Student: This site poses a mixed chemical problem. Greasy patches sit right beside acidic, basic and histidine side chains, so a binder has to bury oil and pair charges within the same small footprint. Our target is the ribosomal RNA small subunit methyltransferase H from Bacteria, and the binder is a 72-residue minibinder.
Target sequence: MNTYHIPVMLKETLQFLQVKPKAWYIDANLGGGGHTEGIIKARSKVLGIDLDPEAIREVAKNHHLEVKLINDHLQAISADLILYQSNFAHMGEVVKKLQLDKILGVLFDLGVSSHQLEKPQRGFSFNLEAPLDMRMDPQHMTVTAADLINALHENELTQLIQKYGEERYAKRIAKKIVEERKKQRIATTNHLAQIITSVRPKSKADRTHPATRTFQALRIAVNDELHSLKEALPQVLEVLSPGGRLVVISFHSLEDRIVKNFFKDENKKGSIKIITQKPLIPSEEEVKTNPRSRSGKLRVAEKL
Starting binder: RLTEEEEERVEEQFRRFFEDFRDEFIEEYIDDYDDGDGPNDDDLEEFRKELEELDERFLEFYRRFIEYLNKR

Here is the predicted structure of the unmutated complex.
């Protein structure tokens, strides 16, 4: 088994979701389906949502489900597993259309899936030469990462990289991008990564590749990830039954801040109980065997 | 060329991105008056003008970006 297919913090996720046989759970960001597989093995039922049609097709294939195209979006439906191509910001609408009730848990495993990282043509990884794309749903999304890199003015690139990447060297990186795109359109992940590496200092404190924060910024902008998360979280309270669990695994501080603040605000209103006072992080052993887990932070709330 | 629906989705997406900057600007303005008497009428009018300038910058950005997408 390839370690890159192991779902992040699976044991903790299943424990905190309080997985019970025959109950419905939402895997709001399906990915490769690793968490969903864990829930199904506990004889529970899952609605798996993913914006990426390749995730829907792959998981459906692994579970021998027929995929149907309805209104330009994919669905696969069985008694115990429903796969639905959608933005998780539409979770309430999806649940209503499917007439699901008594949902006891919702999971957000945010960020990129192993599938997206392993398919270089999607442009999420800079380890191999690939188009600078990053769209999670290419059929319905218009703007690629290459469009942002080549069309934004220097100050707009600086703001994007600074805000969505939390990159302290955003101005230096943006300046070099603009300089280099005048020589040649920046169309591939490797080309962009080389440009960033040429001007971004690496220090002893840096634990990630010099391009990681800039690629994060582009991914967030291309896919509208922060807005989608902000819009989705209140809908969880609409779909969850009392006593149901919301589990969120975030992979950067922007995601974590949104979740933390949402939990704080809803706890003050008395609509949830915060189960994890501090976020859980993966063990050193898990990080060693599953590098995708390194930045993971798991937060849990219970609907009252 | 982009369809009307595609243009609308692009506008909404970048409007949300720009709103994040707008919200940050508002937060900084509020924090500047945290220690004192709050803004007077002239301060509030200047603030409104700055918000209008931010909104105009978004419209200029949006028009430019749509033109780029149509020609790529």
């Amino acid at each position: 088994m390839n370690t890159y297919h192991i779902p992040v913090m699976l044991k903790e996720t299943l424990q905190f979701l309080q997985v019970k046989p025959k109950a419905w759970y939402i895997d709001a960001n399906l990915g490769g389906g690793g968490h969903t597989e864990g829930i199904i093995k506990a004889r529970s039922k899952v609605l798996g949502i993913d914006l990426d049609p390749e995730a829907i097709r792959e998981v459906a294939k692994n579970h021998h489900l027929e995929v149907k195209l309805i209104n330009d979006h994919l669905q696969a439906i069985s008694a115990d597993l429903i796969l639905y191509q959608s933005n998780f910001a539409h979770m309430g609408e999806v649940v209503k259309k499917l007439q699901l009730d008594k949902i006891l848990g919702v999971l957000f495993d945010l960020g990129v899936s192993s599938h997206q990282l392993e398919k270089p043509q999607r442009g999420f990884s800079f380890n191999l030469e690939a188009p600078l794309d990053m769209r999670m749903d290419p059929q319905h999304m218009t703007v690629t990462a290459a469009d942002l890199i080549n069309a934004l003015h220097e100050n707009e690139l600086t703001q994007l990289i600074q805000k969505y990447g939390e990159e302290r060297y955003a101005k230096r990186i943006a300046k070099k991008i603009v300089e280099e795109r005048k020589k040649q359109r920046i169309a591939t992940t490797n080309h962009l990564a080389q440009i960033i590496t040429s001007v971004r200092p690496k220090s002893k404190a840096d634990r990630t590749h010099p391009a990681t924060r800039t690629f994060q910024a582009l991914r967030i902008a291309v896919n509208d990830e922060l807005h989608s998360l902000k819009e989705a979280l209140p809908q969880v309270l609409e779909v969850l039954s009392p006593g149901g669990r919301l589990v969120v695994i975030s992979f950067h501080s922007l995601e974590d801040r949104i979740v933390k603040n949402f939990f704080k605000d809803e706890n003050k209103k008395g609509s949830i109980k915060i189960i994890t006072q501090k976020p859980l992080i993966p063990s050193e052993e898990e990080v060693k065997t599953n590098p995708r887990s390194r930045s993971g932070k798991l937060r849990v709330a219970e609907k009252l | 060329r982009l369809t009307e629906e595609e243009e609308e989705r692009v506008e909404e997406q970048f409007r949300r991105f720009f709103e994040d900057f707008r919200d940050e600007f508002i937060e900084e303005y509020i924090d500047d008056y945290d220690d004192g008497d709050g803004p007077n009428d002239d301060d509030l009018e200047e603030f409104r003008k700055e918000l209008e300038e931010l909104d105009e910058r978004f419209l200029e950005f949006y028009r430019r970006f749509i033109e780029y997408l149509n020609k790529r």
How do the two meet at the outset?

Tutor: Keep in mind that both the structures and the verdicts here come from computation, not from measurement. In the starting model, two binder helices do most of the work. On helix 1, V10, F14 and F17 cover the target's V143, L148, L160 and Y164, while R16 pairs with the target's D224. On helix 2, F61 and F65 cover the target's L152 and its neighbours, and R64 pairs with the target's E156. This design is the first current lead.

Student: Round 1 is R9->L + R64->K. Is the double mutant better, worse, or the same as the current lead for binding the target?

Tutor: Worse, by prediction. On helix 1, R9 hydrogen-bonds to the backbone of the target's H140, and L9 has no steady contact. On helix 2, R64 bonds to H153 and pairs with E156, while K64 only grazes H153. Leucine's lack of polarity probably costs the first bond, but the pair can't be split. The lead stays.

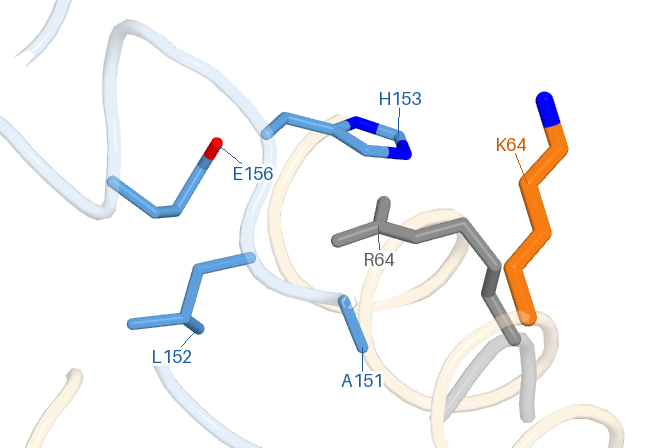
R64->K on the binder, old side chain gray and new one orange, with the target's A151, L152, H153 and E156 in blue. The close-ups each come from a single predicted structure, whose polar contacts are dashed; some don't hold up in repeat predictions, and the text doesn't count them.

Student: What's the verdict on R16->F + R72->Q?

Tutor: Unfavourable, with weaker predicted binding. R16, on helix 1, has a salt bridge with the target's D224 and a hydrogen bond to H227; F16 keeps only the packing on H227. R72, in the C-terminal loop, pairs with D147 and bonds to the backbone of T142, whereas Q72 merely brushes R185. Both mutations remove a positive charge that faces an acid, which likely hurts. The lead is unchanged.

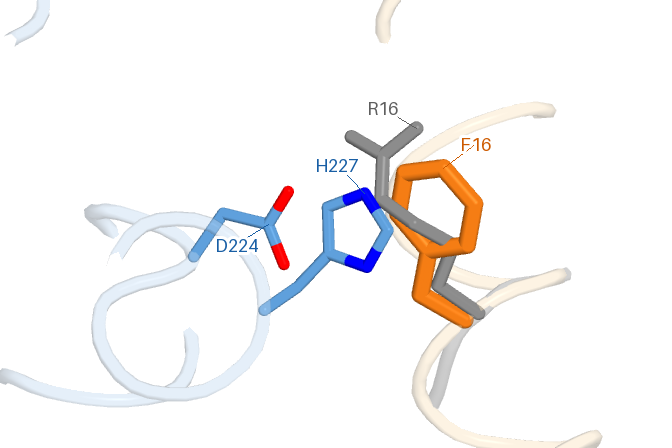
R16->F, with the target's D224 and H227.

Student: Is Q13->L + F65->R a gain-of-affinity pair?

Tutor: No, the prediction is a large loss of affinity. In the lead, Q13 on helix 1 hydrogen-bonds to the backbone of the target's A221 and V222, and F65 on helix 2 sits against V143, D147, L148, A151 and L152. The model can't place the mutant reliably, so there are no new contacts to read. A charged arginine in F65's mostly greasy surroundings is a plausible culprit, as is losing Q13's polar group. We keep the same lead.

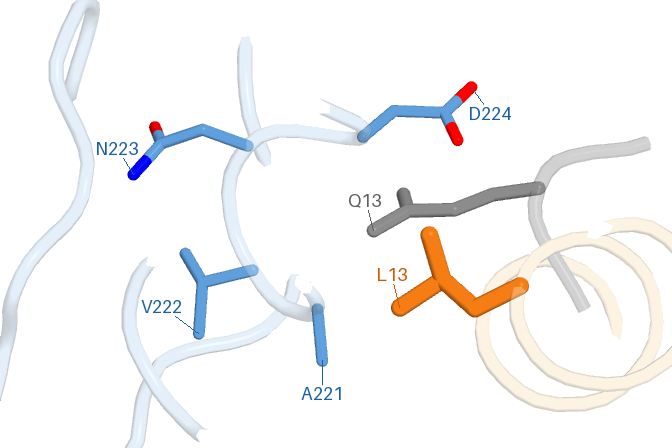
Q13->L, with the target's A221, V222, N223 and D224.

Student: Does V10->F + E24->Q leave binding unchanged?

Tutor: No, predicted binding goes down. Both residues are on helix 1. V10 touches the target's T142 and V143, and F10 keeps only V143. E24 has a salt bridge with K163; Q24 still rests on that lysine, but without a charge to pair with it. That lost charge may contribute, as may the bulkier ring at position 10. The lead holds.

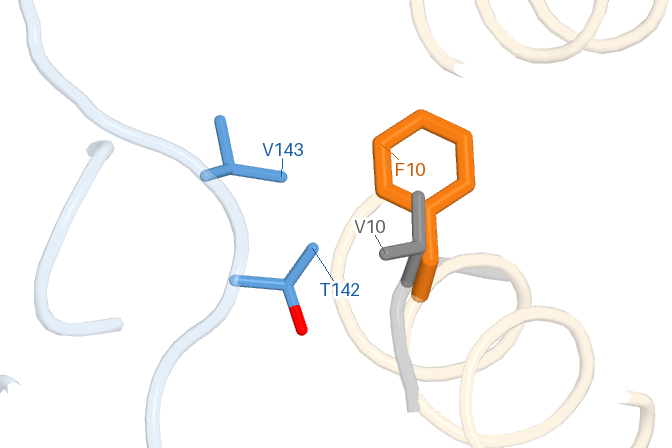
V10->F, with the target's T142 and V143.

Student: Is the F21->Y + F65->Y variant predicted to bind the target more strongly?

Tutor: No, it appears to bind much more weakly. F21, on helix 1, covers the target's Q159, and F65 is the helix 2 residue surrounded by V143, D147, L148, A151 and L152. The mutant has no trustworthy placement, so its contacts explain nothing directly. Tyrosine adds a polar hydroxyl to each ring, which may suit F65's greasy setting poorly. The lead remains.

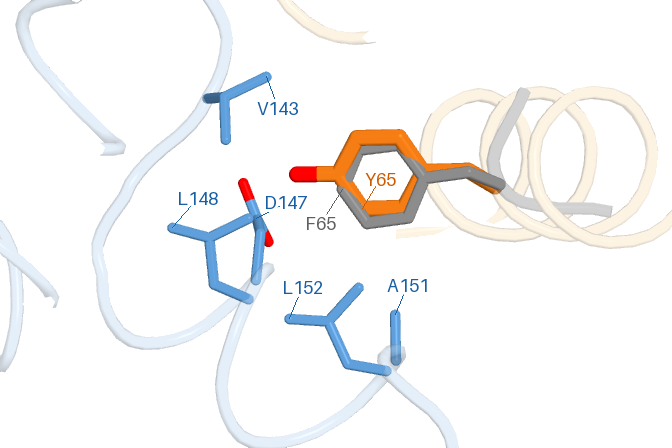
F65->Y, with the target's V143, D147, L148, A151 and L152.

Student: Should R64->S + L69->M go into the affinity-maturation round?

Tutor: No; it is predicted to undermine binding. Both are on helix 2. S64 still hydrogen-bonds to the target's H153 but loses the salt bridge with E156, as expected of a short, uncharged side chain. M69 rests on D147 just as L69 does. Contacts from Q13 to D224 and from F14 to V143 also vanish. The lead carries on.

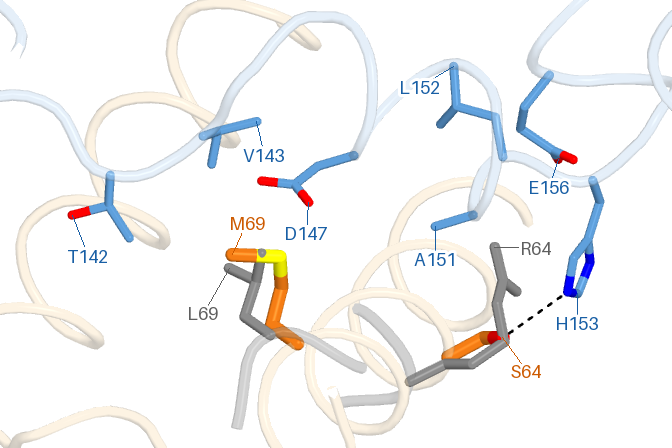
R64->S and L69->M, with the target's T142, V143, D147, A151, L152, H153 and E156.

Student: And R64->Y + Y68->L: better, worse, or the same?

Tutor: Far worse, by prediction. Next to R64 on helix 2, Y68 packs against the target's D147 and A151 and hydrogen-bonds to R185. The mutant's pose is too uncertain to interpret. Still, leucine can't make a side-chain hydrogen bond to R185, and tyrosine can't supply arginine's charge for E156, so either loss could matter. No change of lead.

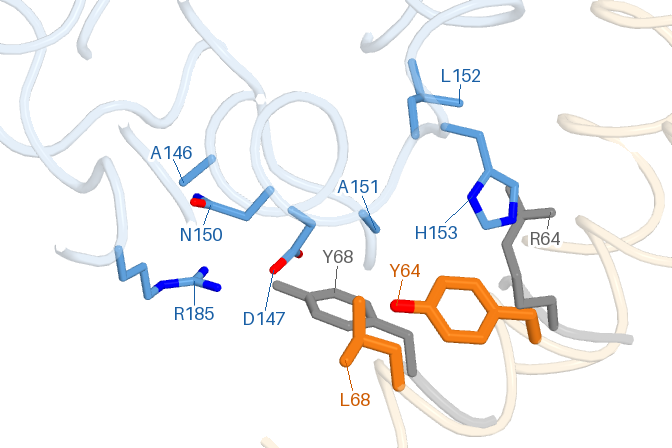
Y68->L and R64->Y, with the target's A146, D147, N150, A151, L152, H153 and R185.

Student: What's the verdict on L2->R + F17->H?

Tutor: Unfavourable; weaker binding is predicted. L2, in the N-terminal loop, only grazes the target's T142, and R2 finds no steady partner. On helix 1, F17 packs on L160 and Y164. H17 gains hydrogen bonds to Y164, D224 and the backbone of A221, yet gives up L160. The extra polar contacts don't rescue the pair, perhaps because this spot prefers a greasy side chain. The lead stays put.

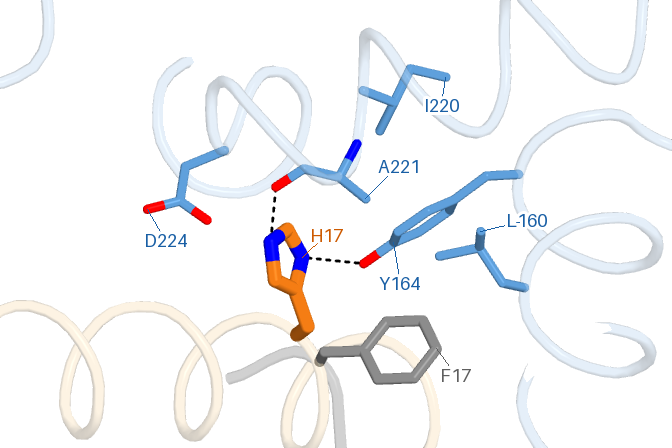
F17->H, with the target's L160, Y164, I220, A221 and D224.

Student: Is F61->M + R64->M a gain-of-affinity pair?

Tutor: No, predicted affinity is about the same. On helix 2, M61 keeps F61's contacts with the target's L152 and E156 and adds H153. M64 still covers H153 but loses R64's hydrogen bond there and its salt bridge with E156. Methionine is flexible and greasy, so the added packing may offset the lost charge. A tie doesn't replace the lead.

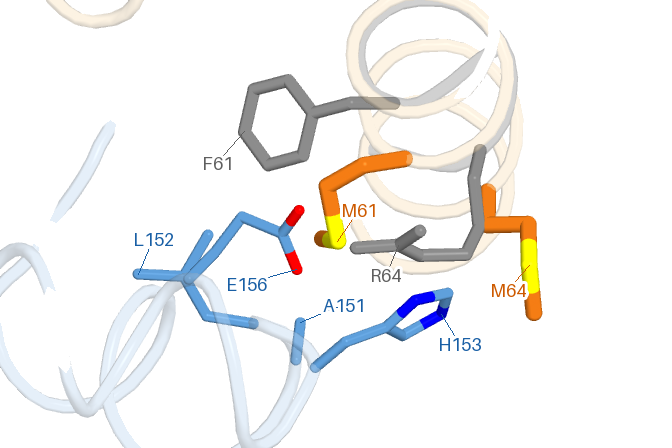
F61->M and R64->M, with the target's A151, L152, H153 and E156.

Student: Does F14->H + F61->L leave binding unchanged?

Tutor: No, it goes down in the prediction. F14, on helix 1, packs on the target's V143 and L148; H14 drops both and hydrogen-bonds to E156 instead. On helix 2, L61 swaps L152 for H153 and keeps E156. R64 also loses its contacts with H153, and D20 its salt bridge with K230. Putting a polar ring where a greasy one sat is a likely cost. The lead is kept.

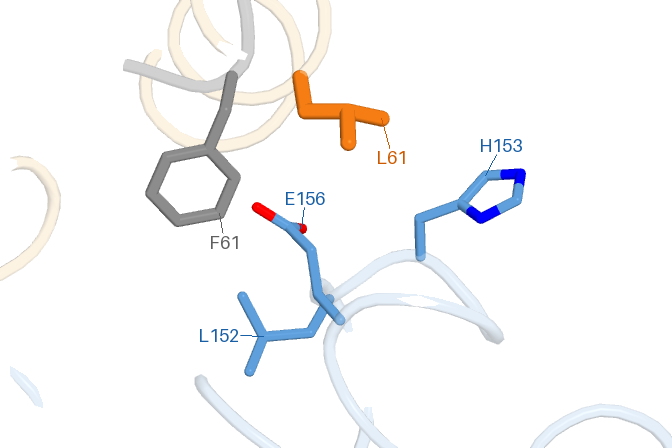
F61->L, with the target's L152, H153 and E156.

Student: Is the V10->A + R64->K variant predicted to bind more strongly?

Tutor: No, it appears to bind much more weakly. A10 only skims the target's V143 and loses T142. K64 covers H153 but has neither R64's hydrogen bond nor its salt bridge with E156. Some neighbours gain contacts, including Q13 on V143 and F17 on A221, without compensating. Alanine is probably too small to fill V10's place. The lead is as before.

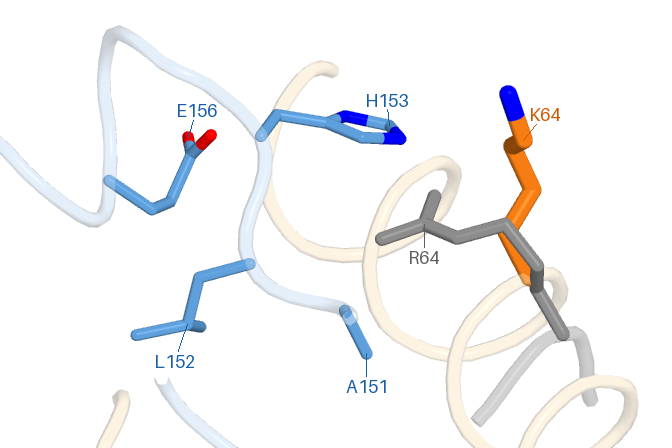
R64->K, this time alongside V10->A, with the target's A151, L152, H153 and E156.

Student: Should R16->V + L69->Y go into the affinity-maturation round?

Tutor: No; the prediction is a large loss. R16 holds the target's D224 and H227 from helix 1, and L69 rests on D147 from helix 2. No dependable pose emerges for the mutant. Valine has no charge to offer D224, which is a reasonable suspect, though L69->Y may share the blame. Same lead.

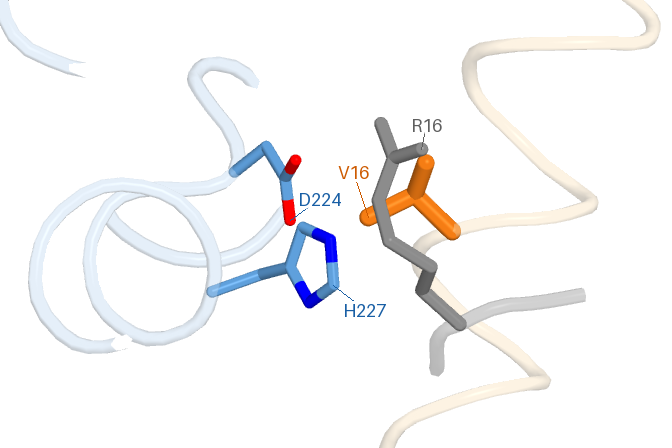
R16->V, with the target's D224 and H227.

Student: How does L2->P + R72->S compare with the current lead?

Tutor: Much worse, by prediction. These mutations sit in the two terminal loops. L2 makes only slight contact with the target's T142, while R72 pairs with D147 and bonds to T142's backbone. The mutant's position is unresolved, but serine can't replace arginine's charge, so losing the D147 pairing may weigh heavily. The lead survives.

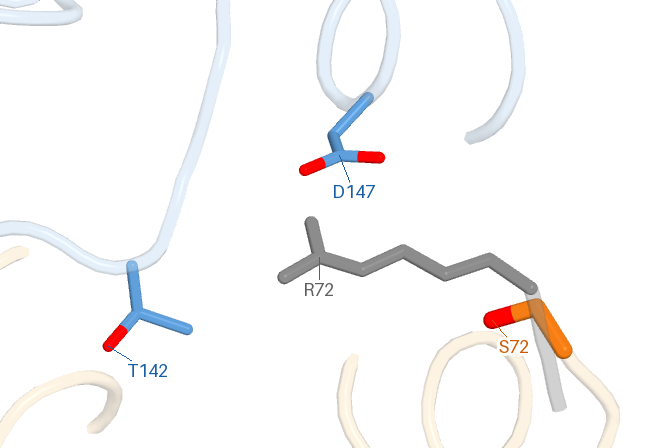
R72->S, with the target's T142 and D147.

Student: What's the verdict on E6->I + V10->A?

Tutor: Unfavourable, with much weaker predicted binding. On helix 1, E6 hardly reaches the target's T142, while V10 packs on T142 and V143. There's no reliable mutant model to compare. Alanine's smaller greasy surface is again a fair suspicion, but E6->I can't be cleared. The lead stands.

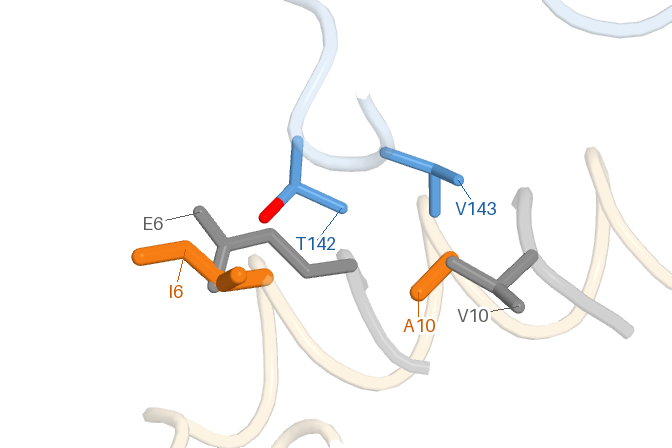
V10->A and E6->I, with the target's T142 and V143.

Student: Is F14->M + L54->Y a gain-of-affinity pair?

Tutor: Yes, affinity is predicted to improve. On helix 1, M14 keeps the target's L148 but loses V143. L54, on helix 2, touches nothing on the target, and neither does Y54. Nearby, F21 gains L160 and Y68 gains N150, while D20 trades its K230 salt bridge for packing on Y164. These mixed changes don't clearly explain the gain, and neither mutation can claim it alone. The pair becomes the current lead.

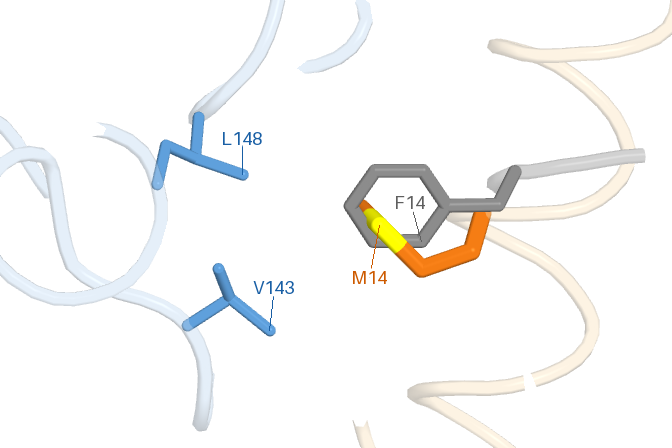
F14->M, with the target's V143 and L148.

Student: From that new lead, does R9->Q + F17->I leave binding unchanged?

Tutor: No, predicted binding goes up. Both are on helix 1. Q9 keeps the hydrogen bond to the backbone of the target's H140 and adds one to T142. F17 packs on L152, L160 and Y164 in this lead; I17 keeps Y164, gains A221 and gives up the two leucines. Several contacts with K163 disappear too, including E24's salt bridge. Glutamine's polarity and isoleucine's greasiness suit their places, though the credit is shared. This is now the current lead.

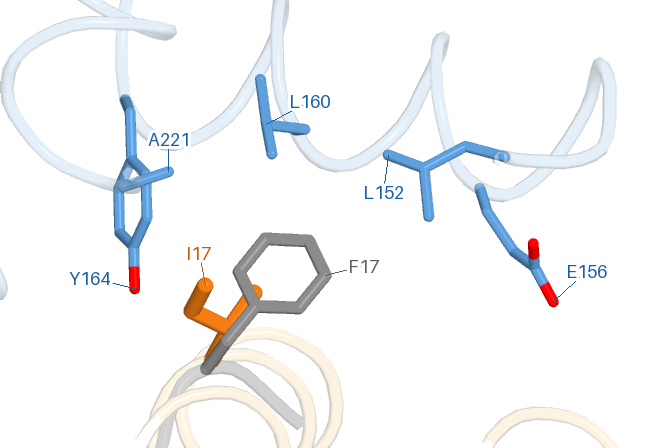
F17->I, with the target's L152, E156, L160, Y164 and A221.

Student: Is the E6->Q + E19->D variant predicted to bind more strongly?

Tutor: No, it appears comparable. On helix 1, E6 and Q6 alike just graze the target's T142, and neither E19 nor D19 makes steady contact. Side chains with so little to do at the interface probably have little to lose. The lead doesn't change.

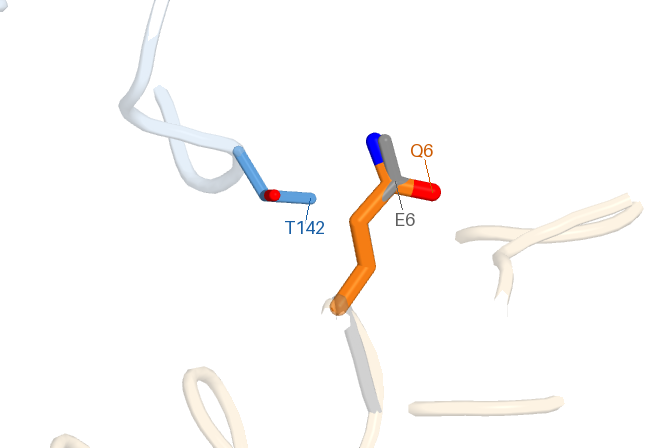
E6->Q, with the target's T142.

Student: So which design finishes on top?

Tutor: The one carrying R9->Q, F14->M, F17->I and L54->Y, which is predicted to be far better than the start.
Final binder: RLTEEEEEQVEEQMRRIFEDFRDEFIEEYIDDYDDGDGPNDDDLEEFRKELEEYDERFLEFYRRFIEYLNKR

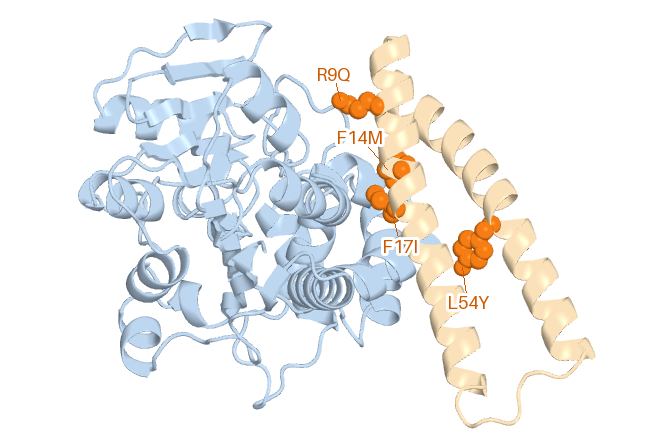
The whole final complex, target pale blue and binder pale orange, with the side chains that differ from the start as orange spheres.

Student: What does this target want from a binder?

Tutor: The predictions favor greasy side chains at 10, 14, 17, 61 and 65, facing the target's V143, L148, A151, L152 and Y164. Size matters: V10 outlasts both alanine and phenylalanine, and F65 outlasts tyrosine and arginine. Histidine appears only in losing pairs at 14 and 17, where methionine and isoleucine appear in winning ones.

They also favor arginine at 16 and 72, facing the target's D224 and D147, and polar side chains at 9 and 13 that reach backbone on the target. Y68, which combines packing with a hydrogen bond, is worth keeping. R64 is less clear-cut: lysine, serine and tyrosine all sit in losing pairs, yet methionine ties alongside F61->M.

So avoid stripping charge opposite the target's acids, shrinking V10, or putting polar groups into the greasy patch. Every round changes two residues, so these are leanings rather than proofs, and real binding remains unknown.